Sequence changes in a nanobody designed against TorD

The target is the molecular chaperone TorD from Eggerthella sinensis.

Target sequence: MEQHEREEVTAVNAARKGFYEFLASVYKLELTDEQIATVATQALPLDDEYVGGGYAQVKEYLRHRDSGTRQELAVDYARVFLCAGMYEQMTAPPYESVYTSEEHLLMQDARDAVLAFYRGEELDLPADNTTPEDHLSFEFQFMAKLVERAQAALEAGDETRYEELCAKQRAFYDEHLAPWVPHLCADVRAYARTGFYRGIADVTEGFLKLEGEILALCARAA

Starting nanobody, numbered sequentially along the chain: DVQLVESGGGLVQAGGSLRLSCAASGFLFRLYRMYWGRQAPGKGREWVSDISLSGSRTYYASSVKGRFTISRDNAKNTLYLQMNNLKPEDTALYYCVKGPLILGSSPEVWGQGTQVTVSS

All structures and effects on binding described here come from computational predictions, and none has been measured.

What does Leu28Lys + Ser56Asn + Leu101Trp do to the starting design, the first parent? In CDR1, Leu28 rests on target Glu5 and makes a backbone hydrogen bond to Glu8. Ser56 in CDR2 hydrogen-bonds to target Glu213, and Leu101 in CDR3 lies against target Val12. The candidate is predicted to bind far worse, and the parent is kept. No reliable bound arrangement emerges, so there are no new contacts to interpret, and no single swap can be blamed.

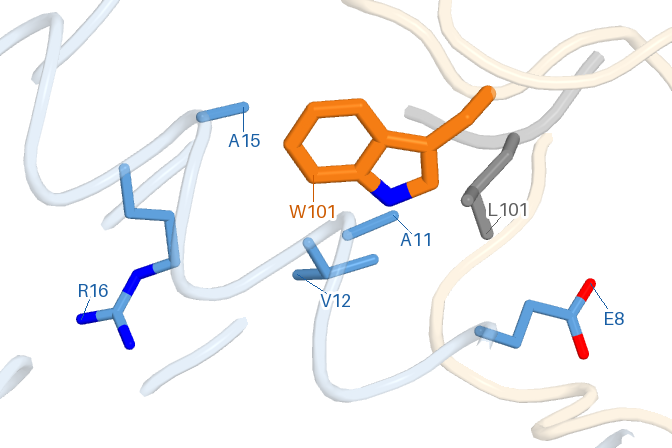
Leu101Trp is shown near target Glu8, Val12 and Ala15, with the old side chain gray, the new one orange and target residues blue. Throughout, dashed lines are the polar contacts of just the one model drawn; a bond that most other predictions lack is treated as absent in the text.

How does Ser52Met fare, given that this CDR2 serine hydrogen-bonds to target Glu213? The swap is predicted to strengthen binding, and the candidate becomes the parent. Methionine gives up the hydrogen bond and lies against target Tyr50 and Glu213, while binder Leu53 gains contact with target Ile214 and Leu217. Broader packing along this target helix may outweigh the lost bond.

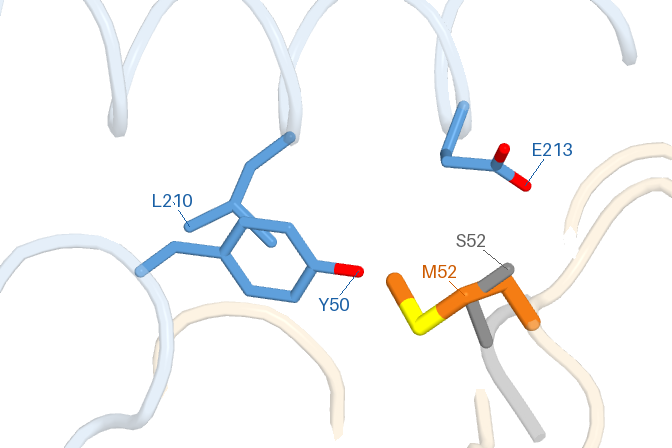
Ser52Met is shown with target Tyr50, Leu210 and Glu213.

What follows from Leu103Ile in CDR3, where the leucine sits among target Arg16, Phe19, Phe207, Leu210 and Ile214? This is expected to reduce affinity sharply, so leucine stays. Isoleucine touches target Ala15, Arg16 and Phe19 on the N-terminal helix but loses Phe207, Leu210 and Ile214 on the C-terminal helix. Both side chains are hydrophobic, so shape is the likely cause: isoleucine branches closer to the backbone and seems unable to bridge the helices.

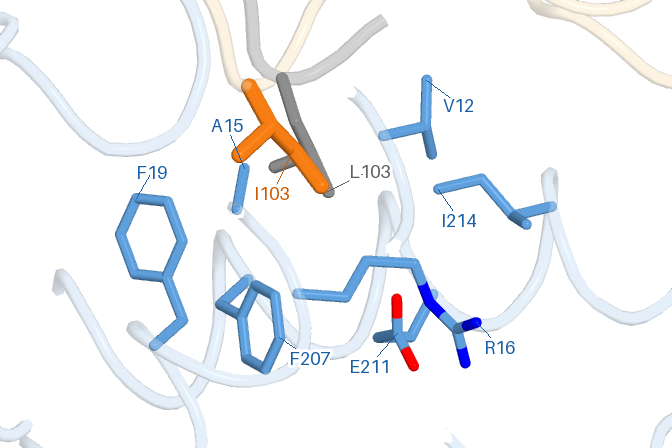
Leu103Ile is shown among target Ala15, Arg16, Phe19, Phe207 and Ile214.

What is the effect of Leu53Tyr + Ser54Thr + Ile102Pro? In CDR2, Leu53 and Ser54 hydrogen-bond to target Glu213, and Leu53 also touches Ile214 and Leu217. Ile102 in CDR3 meets target Val12, Leu210 and Ile214. The candidate is predicted to bind better, and all three swaps carry forward.

The bonds to Glu213 persist, with Tyr53 now against target Leu210 and Glu213, and Thr54 against Glu213 and Leu217. Pro102 keeps the isoleucine's partners, and binder Leu103 gains a backbone hydrogen bond to target Asp48. Proline may steady the loop while threonine's methyl group adds packing, but their contributions cannot be separated from the tyrosine's.

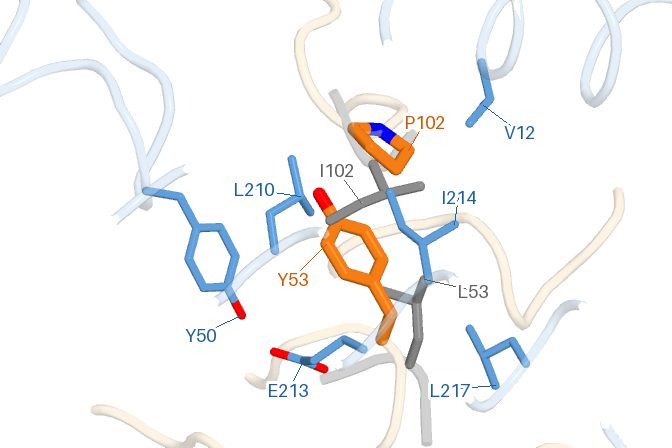
Leu53Tyr and Ile102Pro are shown with target Val12, Leu210, Glu213, Ile214 and Leu217.

How does Tyr32Phe + Met52Ser + Pro100Asn compare with this new parent? Tyr32 in CDR1 both touches and hydrogen-bonds to target Glu8, Met52 now lies against target Glu49 and Tyr50, and Pro100 in CDR3 has no consistent partner. The combination is expected to enhance affinity and becomes the parent.

Phe32 still rests on Glu8 without the hydroxyl, Ser52 recovers its bond to target Glu213, and Asn100 makes no lasting contact. Binder Leu101 now touches Glu8 as Leu31 loses it. Since methionine was favored at position 52 earlier, either its advantage depends on its neighbors or the other swaps make up for its removal.

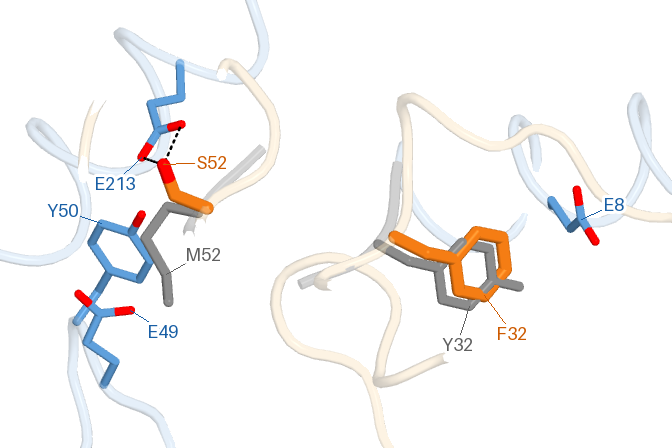
Met52Ser and Tyr32Phe are shown with target Glu8, Glu49, Tyr50 and Glu213.

What happens with Leu31Ser + Tyr53Ser + Pro102Tyr? Leu31 in CDR1 touches target Val9, Tyr53 rests on target Leu210 and makes a backbone hydrogen bond to Glu213, and Pro102 contacts target Val12, Leu210 and Ile214. Binding is predicted to weaken greatly, so the parent stands. The candidate cannot be placed on the target with confidence. The small polar serines may remove useful hydrophobic surface, or tyrosine may be too large for the proline's site.

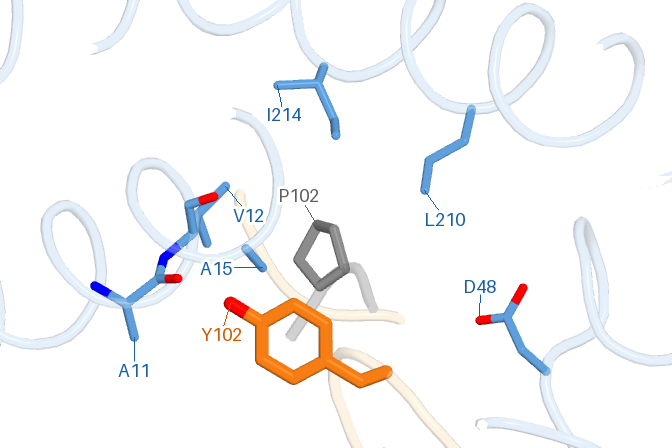
Pro102Tyr is overlaid on the parent's pose near target Val12, Leu210 and Ile214.

Where does Phe27Lys + Arg30Trp + Leu103Pro lead? In CDR1, Phe27 only grazes target His4, Glu5 and Glu8, and Arg30 lies along target Leu217. Leu103 now nestles among target Ala15, Phe19, Phe207 and Leu210. This candidate is predicted to bind much worse and is dropped. It has no dependable bound structure. Losing Leu103 is a plausible cause, given the isoleucine result, though the CDR1 swaps may contribute.

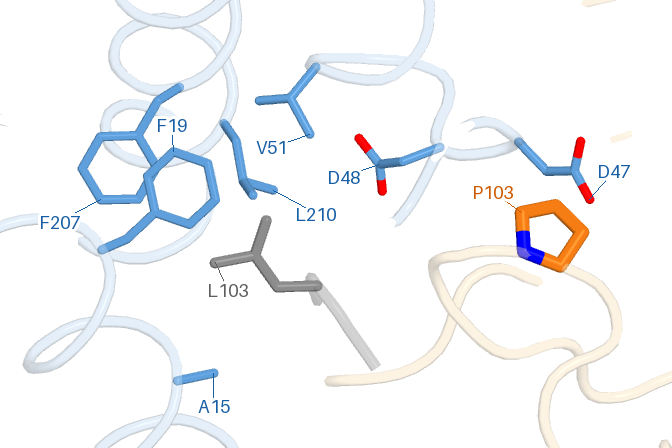
Leu103Pro is overlaid on the parent's pose beside target Ala15, Phe19, Phe207 and Leu210.

What comes of Ser52Asn + Pro102Tyr + Gly104Pro? Ser52 bonds to target Glu213, Pro102 spans target Val12, Leu210 and Ile214, and Gly104 in CDR3 has no regular contact. The swaps are expected to reduce affinity greatly, and none is kept. The binding geometry is too uncertain to read. Pro102Tyr again comes with other swaps, so its role is unresolved, and replacing a flexible glycine with proline could itself distort CDR3.

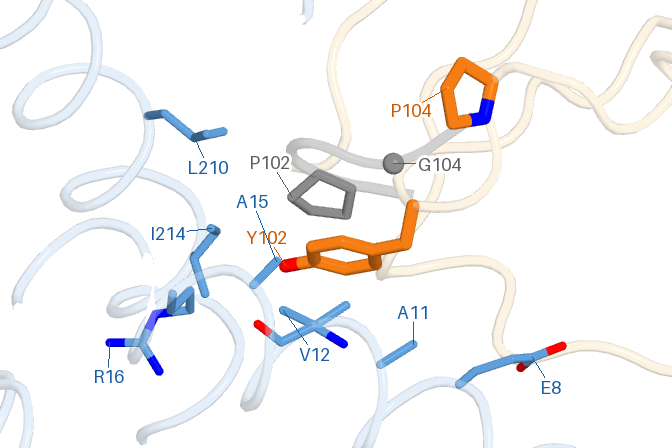
Pro102Tyr and Gly104Pro are overlaid on the parent's pose near target Val12, Ala15, Leu210 and Ile214.

How does the design respond to Gly26Met, at a CDR1 position that makes a backbone hydrogen bond to target His4? It is predicted to bind worse, so glycine remains. Methionine preserves the same bond, and the contacts do not explain the loss.

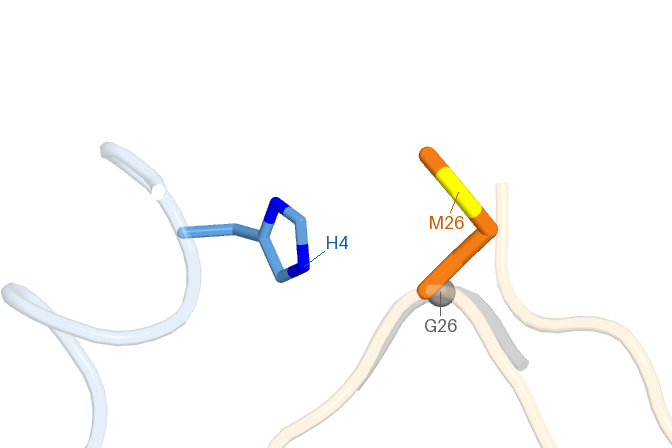
Gly26Met is shown beside target His4.

What does Leu101Phe do where the leucine lies against target Glu8 and Val12? The swap is predicted to weaken binding substantially and is set aside. Phenylalanine keeps Val12 but trades Glu8 for Ala11, while binder Leu103 picks up target Val51. The rigid ring may fit this helix surface less well, although these modest contact changes hardly account for so large an effect.

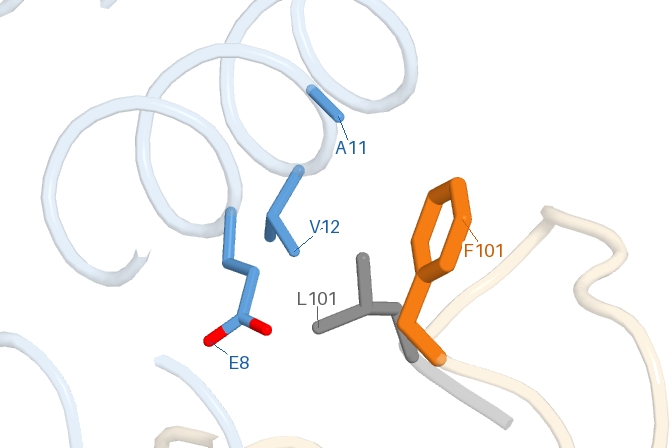
Leu101Phe is shown with target Glu8, Ala11 and Val12.

How does Phe32Tyr + Tyr53Gly + Pro102Val turn out? Phe32 rests on target Glu8, Tyr53 engages target Leu210 and Glu213, and Pro102 meets target Val12, Leu210 and Ile214. Far worse binding is predicted, leaving the parent in place. No trustworthy complex is obtained. Tyr32 was tolerated in earlier parents, so suspicion falls more on losing the side chain at 53 or the proline's constraint at 102.

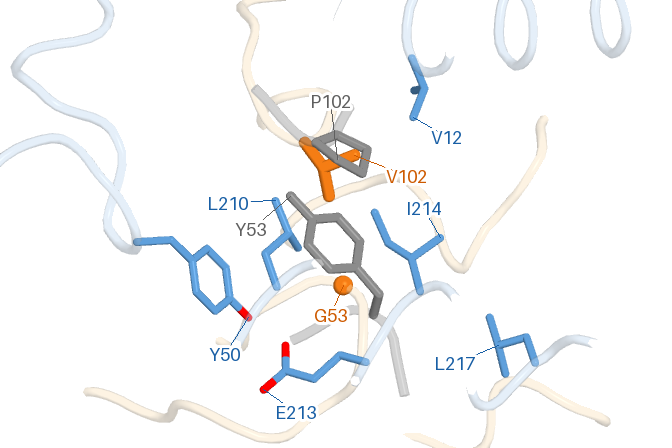
Pro102Val and Tyr53Gly are shown with target Val12, Leu210, Glu213 and Ile214.

What is the result of Phe32Leu, which replaces the ring lying against target Glu8? It is expected to reduce affinity steeply, and phenylalanine is retained. This swap alone leaves the nanobody without a convincing placement on the target. Tyrosine and phenylalanine have both supported the interface, which suggests that an aromatic ring is needed here, either to cover Glu8 or to brace the binder's loops.

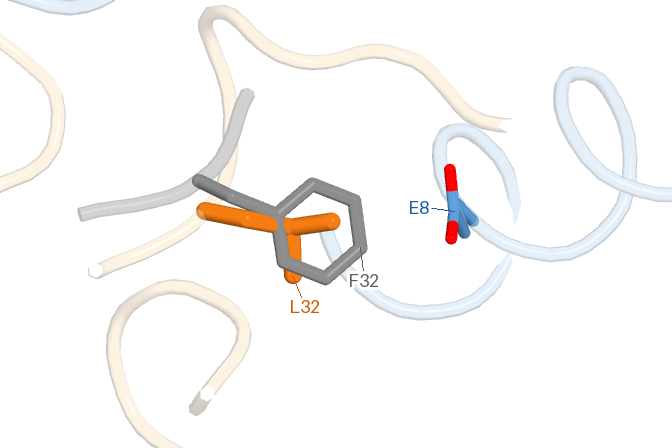
Phe32Leu is shown beside target Glu8.

How does Leu103Arg fare at the site formed by target Ala15, Phe19, Phe207 and Leu210? The candidate is predicted to bind far worse and is discarded. Its position on the target is unresolved, but burying a charge among these nonpolar side chains would probably be costly.

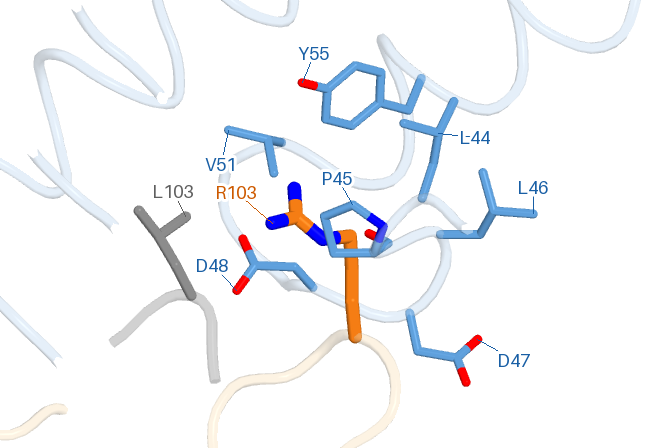
Leu103Arg is overlaid on the parent's pose near target Leu46, Asp47, Asp48 and Val51.

What happens with Phe27Tyr + Phe32Leu + Ser56Glu? Phe27 brushes target His4, Glu5 and Glu8, Phe32 rests on Glu8, and Ser56 now only skims target Glu213. Together the swaps are predicted to weaken binding greatly, and the parent is unchanged.

The nanobody shifts on the target. Tyr27 meets target Met1 and Val9, and binder Arg30 forms a salt bridge with Glu213, but Leu32 and Glu56 find no stable partners. Binder Leu28 loses its backbone bond to Glu8, and Leu31 leaves Val9. Phe32Leu, damaging on its own, may be enough to explain the outcome.

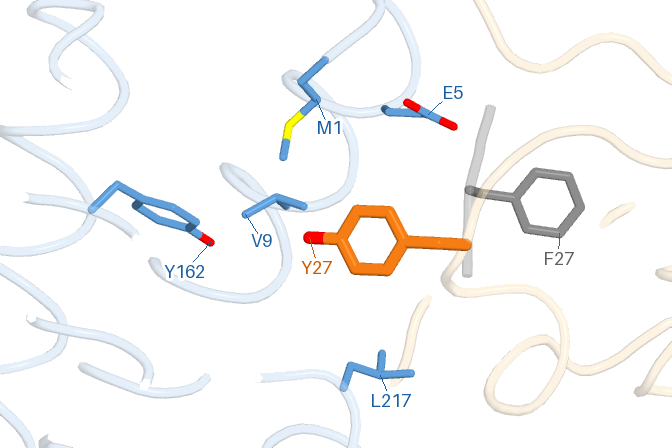
Phe27Tyr is shown near target Met1, Glu5 and Val9, with the parent overlaid on the candidate's pose.

The best design overall carries Tyr32Phe + Leu53Tyr + Ser54Thr + Pro100Asn + Ile102Pro, with position 52 back to its original serine. It is predicted to bind far better than the starting nanobody, and its interface is modelled with confidence.

Final sequence: DVQLVESGGGLVQAGGSLRLSCAASGFLFRLFRMYWGRQAPGKGREWVSDISYTGSRTYYASSVKGRFTISRDNAKNTLYLQMNNLKPEDTALYYCVKGNLPLGSSPEVWGQGTQVTVSS

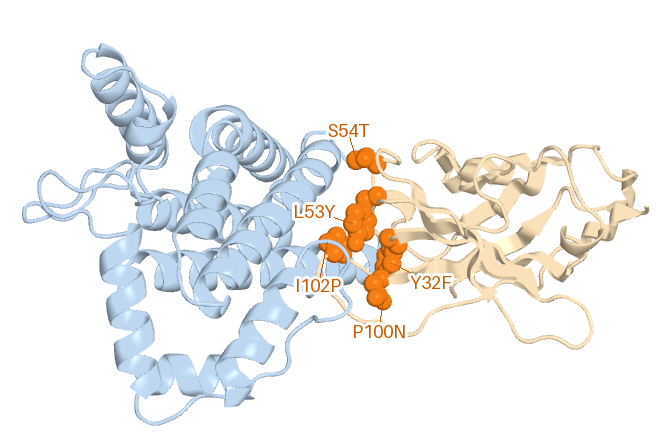
The final complex is shown with the target pale blue, the binder pale orange and the side chains that differ from the start as orange spheres.

The predictions favor a binder whose CDR3 lays closely fitting nonpolar side chains across the target's N-terminal and C-terminal helices. Leu101 covers target Glu8 and Val12, proline at 102 (or the earlier isoleucine) bridges Val12, Leu210 and Ile214, and Leu103 sits among Ala15, Phe19, Phe207 and Leu210. In CDR1 they favor an aromatic ring at 32 against target Glu8 and glycine at 26, with Leu28 and Leu31 lying along the same helix.

The favored CDR2 offers hydrogen bonds to target Glu213 from Ser52, Tyr53 and Thr54, together with packing against Leu210 and Leu217, though methionine can also serve at 52. Binder Arg33 and Tyr59 engage target Glu49, and Arg57 pairs with Glu213, but no swap tests these positions.

The clearest things to avoid are isoleucine or arginine at 103, phenylalanine at 101, leucine at 32 and, less severely, methionine at 26. Tyrosine at 102, proline at 103 and very small residues at 53 are also suspect, though they appear only in combinations. At this interface, even a swap between similar hydrophobic residues can cost much of the predicted affinity, so a side chain needs to match its site in shape as well as chemistry.